Researcher: A helix-borne phenylalanine sits amid the site on our target, a TOBE domain-containing protein from a Betaproteobacteria bacterium.

The target is MSNRIAVMNAGRIEQIGRPAEIYERPATRFVAEFIGRMNFFTRDEKIVAIRPERARLATERPEIGFAVRGAVRHVLYLGATLEYHLTLDSGERALVEAQNDGNAPPFAAGSIVWFTAPAESCFGM

The starting minibinder is MLYIITGKRGDKVGDLIMEAEDSEEALKFVIDIQRKYGRVLSIIREGPDDIRVHVLVPDDPEPYIRTFIIRRIEQ

Structure prediction before any mutation:
């Protein structure tokens, strides 16, 4: 794998870096969405970014870590994984990836849930 | 050698430029990432430095195809 890549949008360089750096710490929303999927939240005038596979759903707000409330809009089956598509109380959309272990998903469309993630899975942009 | 990977997602088009020994290295980069959230439907080699990748991305209200076109940058 090459050492450096450049991601461009409309002829402008959005980010240059190693593949792992670009995936783990995209500099812009465009880069994050070009490479893969990312959740973005504005909190205290800062953008917090969380990958779908590092987020979880809960029925109650956790005592610590990142948490925002919303509702499950749709559950998509991808085989080994599930995707929960949410509409948050803010109106923003969010995505949570979970393993499909063969059991019925714990949440269905219409469920009121908390989108959660540990602090180490959150980073600022 | 430099490769350009043009990714299309609906109306959004972006380019990624990377240095690779050959087009297969660039292809592996695309596949390794895109398999995380989609299913690779086809890999079409139209030439040694011209590869098309189609990825089915589940989404709401309906899935869509994302296309990646890998080409060598000629200098």
């Amino acid at each position: 794998m090459s050492n450096r890549i450049a991601v461009m949008n409309a002829g402008r360089i959005e980010q240059i870096g190693r593949p792992a750096e670009i995936y783990e710490r995209p500099a812009t929303r465009f880069v994050a969405e070009f490479i893969g999927r990312m959740n973005f939240f504005t909190r205290d005038e800062k953008i917090v970014a969380i990958r779908p596979e590092r987020a979880r759903l809960a029925t109650e707000r956790p005592e610590i870590g990142f948490a925002v409330r919303g509702a499950v809009r749709h559950v998509l089956y991808l085989g080994a994984t599930l995707e929960y598509h949410l509409t948050l109380d803010s109106g923003e959309r969010a995505l949570v990836e979970a393993q499909n272990d063969g059991n019925a998903p714990p949440f269905a469309a219409g469920s009121i849930v908390w989108f959660t993630a540990p602090a180490e899975s959150c980073f600022g942009m | 050698m430099l490769y350009i990977i043009t990714g299309k997602r609906g109306d959004k088009v972006g380019d990624l430029i990377m240095e690779a020994e050959d087009s297969e290295e660039a292809l592996k980069f695309v596949i390794d990432i895109q398999r995380k959230y989609g299913r690779v439907l086809s890999i079409i080699r139209e030439g040694p430095d011209d590869i098309r990748v189609h990825v089915l991305v589940p989404d709401d209200p309906e899935p869509y195809i994302r296309t990646f076109i890998i080409r060598r940058i000629e200098q």

How do they meet?

Modeller: All structures and binding effects here are computed, with no experimental measurement. That phenylalanine is the target's Phe34, contacted by binder Leu16 and Arg66. The binder's second strand pairs with target Ala6 and Met8, its helix lies against target Pro19 and Ile35, and a loop reaches target Arg37 and Arg73. Each candidate is compared with the template, the best design so far. Replacements are always in the binder.

Researcher: Is Ile33Tyr bad news for binding?

Modeller: Neither good nor bad, by prediction. The helix residue keeps target Ile35 and reaches Pro19 too, but binder Pro58 loses its backbone hydrogen bond to target Arg37. The template stays.

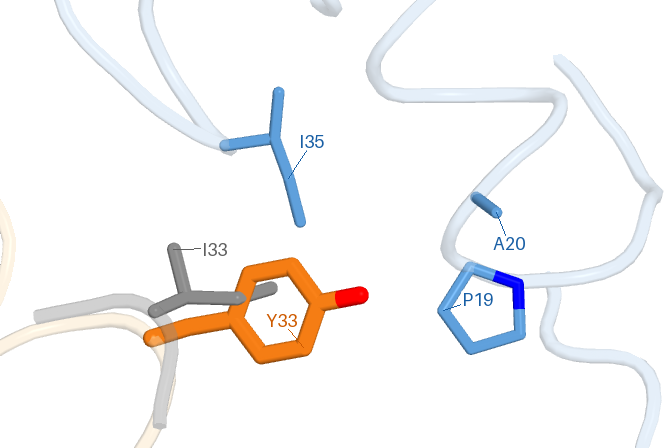
Ile33Tyr near target Pro19, Ala20 and Ile35, with the old side chain gray, the new one orange and target residues blue. Each close-up shows one of several predicted models, with close polar atoms joined by dashes; some don't hold up in repeat predictions, and the text doesn't count them.

Researcher: Does Lys36Ile make this a better binder?

Modeller: No, predicted binding is much the same. Either side chain only grazes target Tyr23 and Glu97 from the helix, so its chemistry probably matters little. Lysine stays.

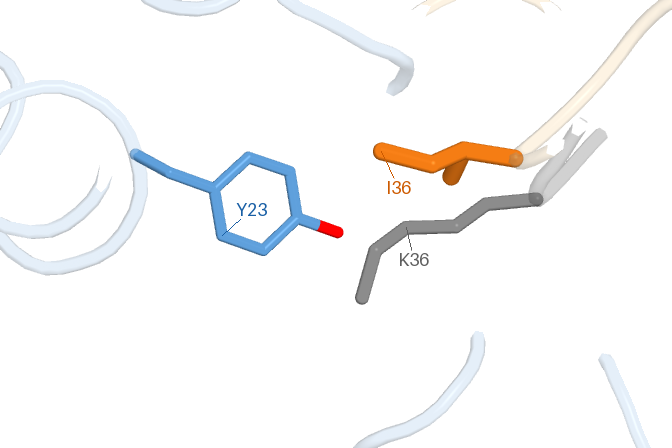
Lys36Ile beside target Tyr23.

Researcher: What does Lys12Phe do to the strength of the complex?

Modeller: It strengthens the modelled complex. This second-strand position trades a salt bridge with target Glu33 for packing against Phe30, Glu33 and Phe34. Covering that aromatic patch seems worth more than the charge pair, even with binder Met18 and Pro58 losing contacts. This becomes the template.

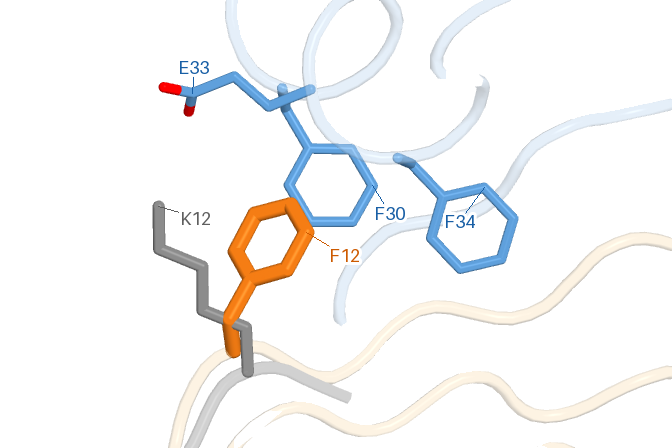
Lys12Phe with target Phe30, Glu33 and Phe34.

Researcher: On this template, is Ile33Tyr bad news?

Modeller: No, the prediction hardly moves. Isoleucine only brushes target Ile35, whereas tyrosine rests against it and hydrogen-bonds to its backbone. Those contacts bring no evident gain, and the template is unchanged.

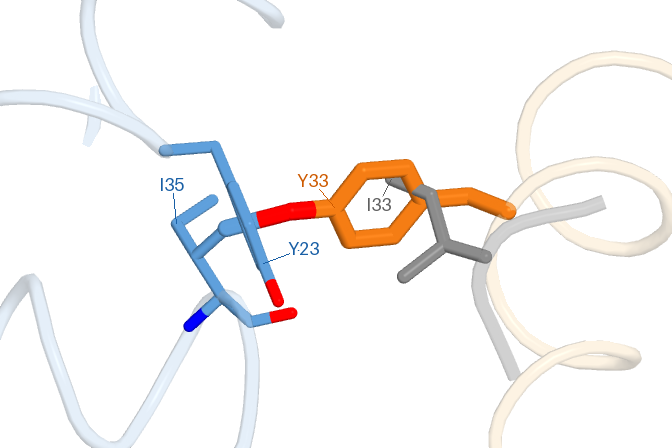
Ile33Tyr near target Tyr23 and Ile35.

Researcher: Does Glu19Leu improve the binder?

Modeller: No, it is predicted to be no different. This strand glutamate scarcely reaches target Asn3, and leucine finds no lasting partner for its nonpolar surface. Glutamate stays.

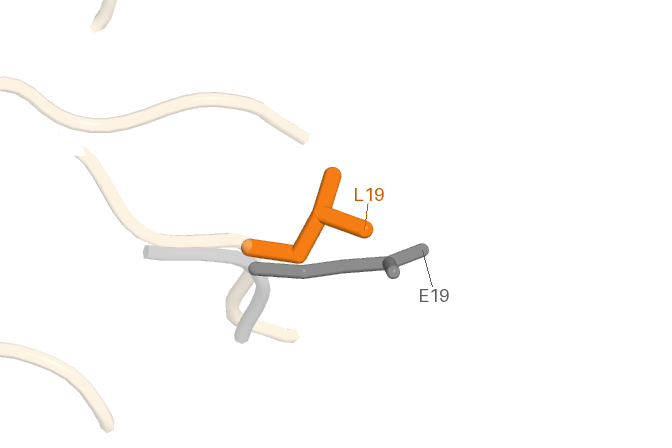
Glu19Leu, with no target residue close enough to draw.

Researcher: What do Leu16Lys and Asp60Leu do to the complex?

Modeller: They greatly weaken it in the prediction, leaving no reliable binding arrangement. Leu16 lay against target Ile5 and Phe34, while Asp60 had a salt bridge to target Arg73 and a hydrogen bond to His74. Putting charge into the nonpolar strand contact is a plausible cause, though either replacement could contribute. Neither is kept.

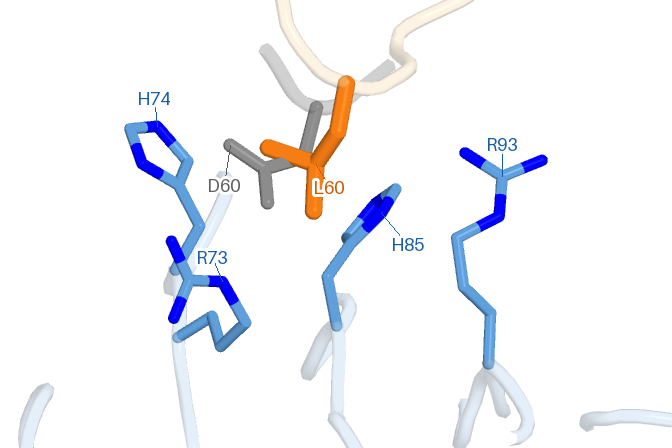
Asp60Leu with target Arg73, His74, His85 and Arg93.

Researcher: Are Leu16Ile, Phe29Leu, Ile33Tyr and Arg35Lys together bad news?

Modeller: No, good news for predicted binding. Ile16 retains target Ile5 and Phe34, and Leu29 retains target Ile5 and Pro19. Tyr33 now packs against target Pro19 and Ile35 and hydrogen-bonds to the Pro19 backbone. Position 35 stays off the interface. Binder Met18 and Pro58 also recover their contacts, suggesting a better overall fit, but no single replacement can be credited. All enter the template.

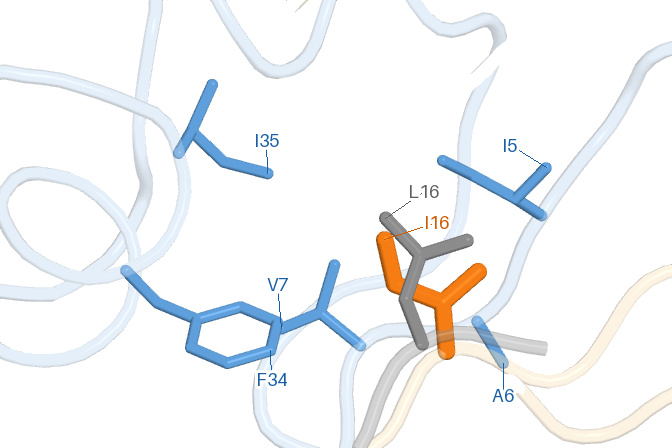
Leu16Ile among target Ile5, Ala6, Val7, Phe34 and Ile35.

Researcher: Does Ser23Ala make a better binder?

Modeller: No, the computed result is about level. Neither residue at this helix position holds a target contact, and a new hydrogen bond from binder Tyr37 to target Glu53 brings no apparent benefit. Serine stays.

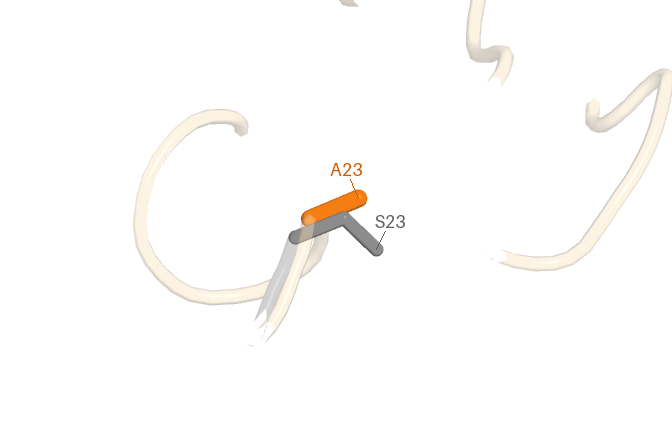
Ser23Ala, with no target residue near enough to show.

Researcher: What do Gly14Pro, Glu19Asp, Gln34Tyr and Asp60His do to the complex's strength?

Modeller: They reduce it sharply, as modelled. Glycine only skimmed the target, while Pro14 presses on target Val7, Phe30 and Phe34. Asp19 and Tyr34 gain hydrogen bonds, but His60 gives up salt bridges to target Arg73 and Arg93, and binder Ile16 loses target Phe34. Strand distortion by proline and the lost charge pairs are both possible causes. The template stands.

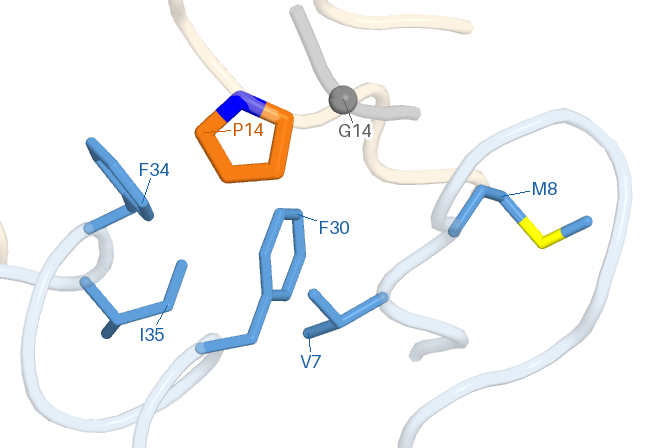
Gly14Pro beside target Val7, Met8, Phe30, Phe34 and Ile35.

Researcher: Are Tyr37Val and Asp60Val bad news?

Modeller: No, they improve predicted binding. Val37 keeps the helix against target Gly36 and Arg37. In the loop, Val60 exchanges the salt bridges for packing on target His74, Leu76 and His85, surfaces that plausibly suit a compact nonpolar group. Binder Arg66 adds hydrogen bonds to the backbone of target Glu33 and Gly36, and binder Tyr33 reaches target Tyr23. The gain belongs to the pair, and both join the template.

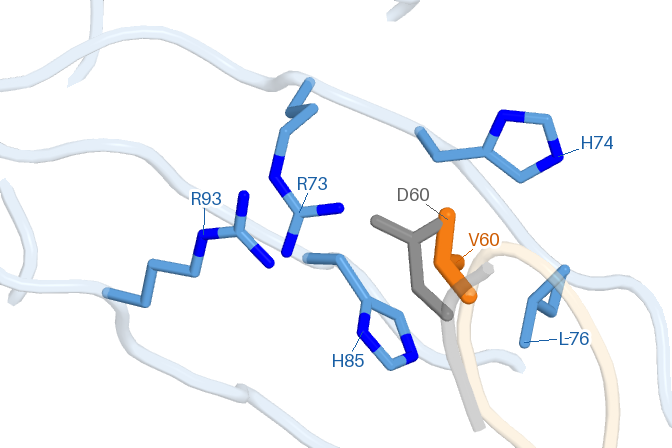
Asp60Val with target Arg73, His74, Leu76, His85 and Arg93.

Researcher: Do Phe12Met and Pro58Tyr make a better binder?

Modeller: No, a far worse one by prediction. Met12 touches the same target residues as phenylalanine. Tyr58, however, loses proline's backbone bond to target Arg37 and its packing on Leu78 and Glu83, settling on Leu76 instead. Proline may hold this loop in shape, though losing the aromatic ring at position 12 could also matter. Both are dropped.

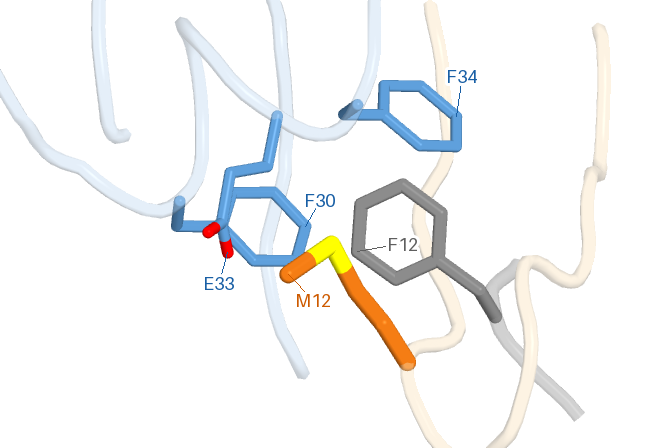
Phe12Met against target Phe30, Glu33 and Phe34.

Researcher: What does Gly14Ile do to the complex?

Modeller: It severely weakens the predicted complex. Isoleucine adds packing on target Val7, Phe30 and Phe34, but binder Phe12 loses target Phe30 and Glu33. I infer that the strand needs to lie close here and a side chain gets in the way, which also fits the proline candidate. Glycine stays.

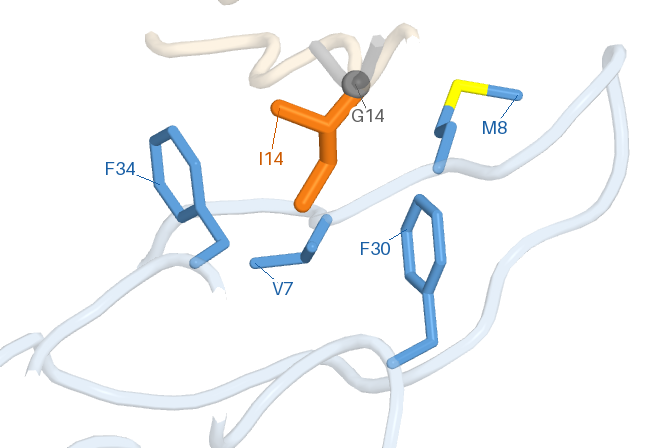
Gly14Ile beside target Val7, Met8, Phe30 and Phe34.

Researcher: Are Asp15Ile, Glu19Asp, Tyr33Gly and Arg66Val bad news?

Modeller: Yes, very bad: no dependable complex is predicted. Asp15 paired with target Met8, while Glu19 was peripheral. Glycine removes the ring that covered target Pro19, Tyr23 and Ile35, and valine cannot supply arginine's hydrogen bonds. Those losses look costly, but their shares cannot be separated. The template stays.

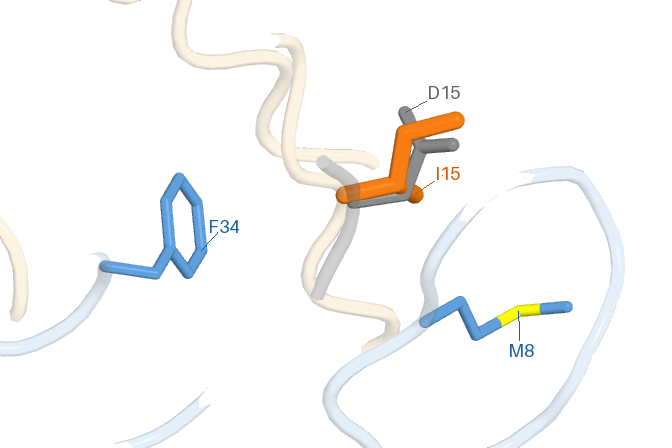
Asp15Ile near target Met8 and Phe34.

Researcher: Do Gly7Met and Gly14Val improve the binder?

Modeller: No, predicted binding is much worse. Both strand glycines only brushed target Phe34. Their replacements pack against it, while binder Phe12 loses it and binder Leu29 loses target Ile5. Crowding again seems likely, and neither is kept.

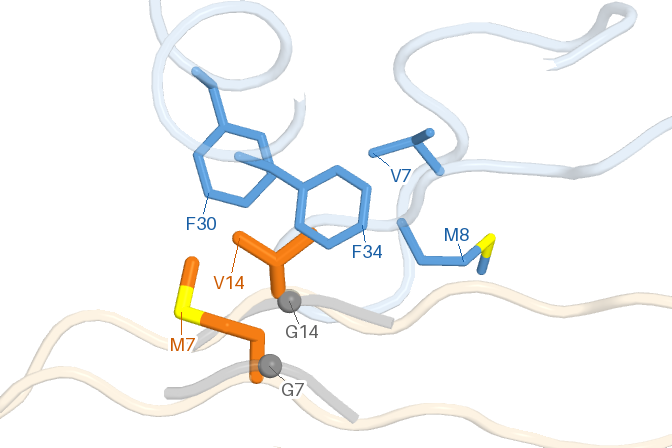
Gly14Val and Gly7Met with target Val7, Met8, Phe30 and Phe34.

Researcher: What do Ile16Met and Gln34Asp do to the complex's strength?

Modeller: They lower it in the model. Met16 keeps target Phe34 but loses Ile5. The shorter Asp34 lacks glutamine's hydrogen bond to the backbone of target Ile35, and binder Arg66 loses some of its bonds too. Either replacement may be responsible, and the template remains.

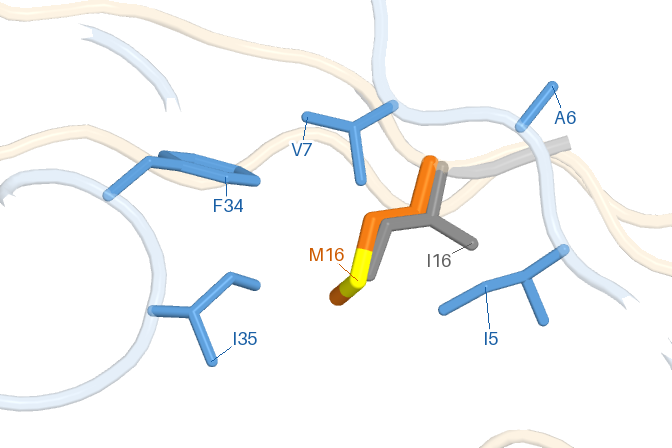
Ile16Met among target Ile5, Ala6, Val7, Phe34 and Ile35.

Researcher: Is Gly7Tyr bad news?

Modeller: Yes, the predicted loss is large. From the first strand, tyrosine hydrogen-bonds to target Glu33 and packs on Glu33 and Phe34. Yet binder Arg66 and Tyr33 lose their bonds to the backbones of target Phe34 and Pro19, respectively. As with methionine, bulk here appears to displace existing contacts. Glycine stays.

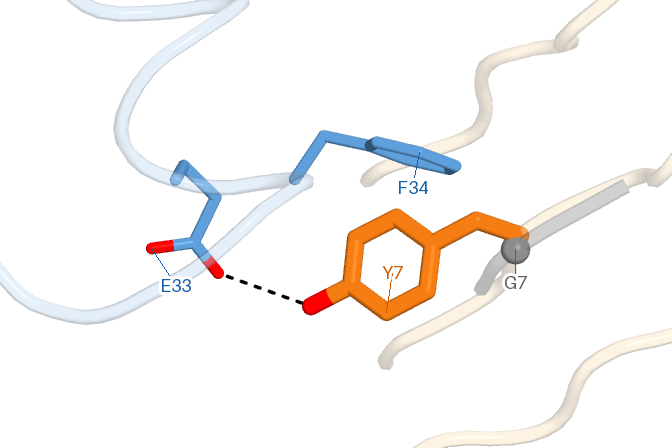
Gly7Tyr against target Glu33 and Phe34.

Researcher: Do Asp15Glu, Ile16Arg, Met18Phe and Val37Ile make a better binder?

Modeller: No, a far worse one, with no trustworthy placement predicted. The original strand residues met target Met8, Ile5 and Phe34, and Val37 met target Gly36 and Arg37. Arginine, like lysine earlier, brings charge to the nonpolar contact at position 16. That makes it a suspect, although neither appears alone. None is carried forward.

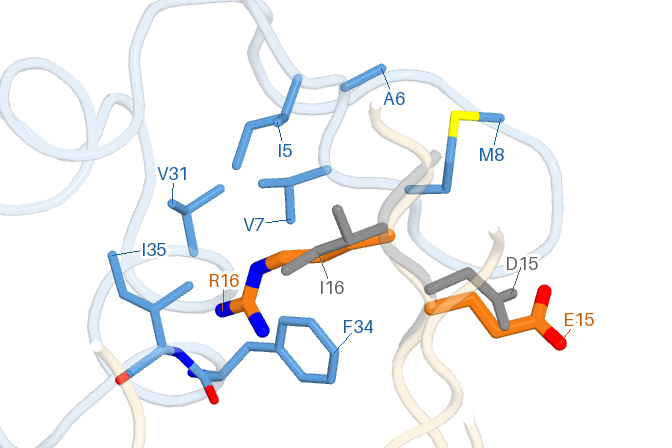
Ile16Arg and Asp15Glu, overlaid on the template's pose, with target Ile5, Ala6, Val7, Met8, Val31, Phe34 and Ile35.

Researcher: What does Asp59His do to the complex?

Modeller: It weakens the computed complex. Both loop residues only graze target Leu76, and aspartate also skims His85, so local contacts explain little. Binder Arg66 loses its bonds to target Glu33 and Gly36, perhaps through a shift in the loop. Aspartate stays.

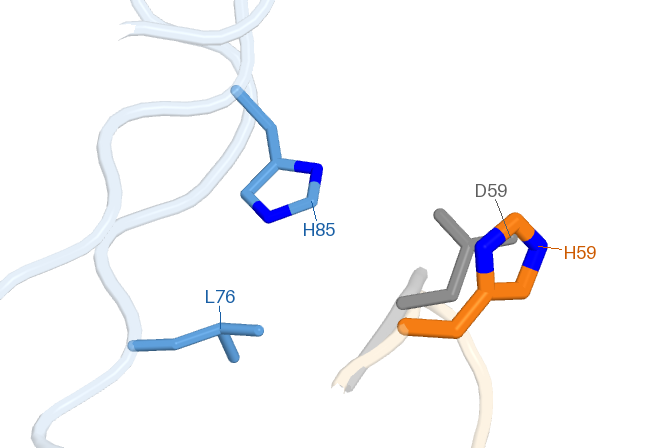
Asp59His near target Leu76 and His85.

Researcher: Which design comes out best, and what does this target want?

Modeller: The best carries Lys12Phe, Leu16Ile, Phe29Leu, Ile33Tyr, Arg35Lys, Tyr37Val and Asp60Val. It is predicted to bind far better than the start, with a confidently modelled interface.

Its sequence is MLYIITGKRGDFVGDIIMEAEDSEEALKLVIDYQKKVGRVLSIIREGPDDIRVHVLVPDVPEPYIRTFIIRRIEQ

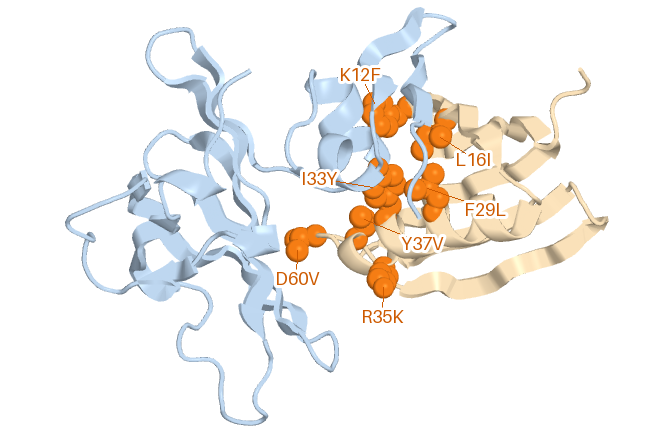
The final complex, with the target pale blue, the binder pale orange and side chains that differ from the start as orange spheres.

Modeller: The predictions favor a close-lying strand, with binder Asp15 and Ile17 pairing backbone to backbone with target Met8 and Ala6. Around target Phe34, they favor an aromatic residue at binder position 12, a branched nonpolar one at 16 and glycine at 7 and 14, with Arg66 bonding to the target backbone.

On the binder's helix, the favored combination is Leu29 against target Ile5 and Pro19, Tyr33 over target Pro19, Tyr23 and Ile35, Gln34 bonding to the target backbone, and a compact Val37. Its loop does best with Pro58, Asp59 and a small nonpolar Val60 against target His74, Leu76 and His85. Several of these preferences rest on grouped replacements.

The predictions argue against bulk at either glycine, probably against charge at position 16, and against added contacts that displace existing ones. Replacements at the binder's peripheral positions 19, 23 and 36 offer no predicted gain on their own.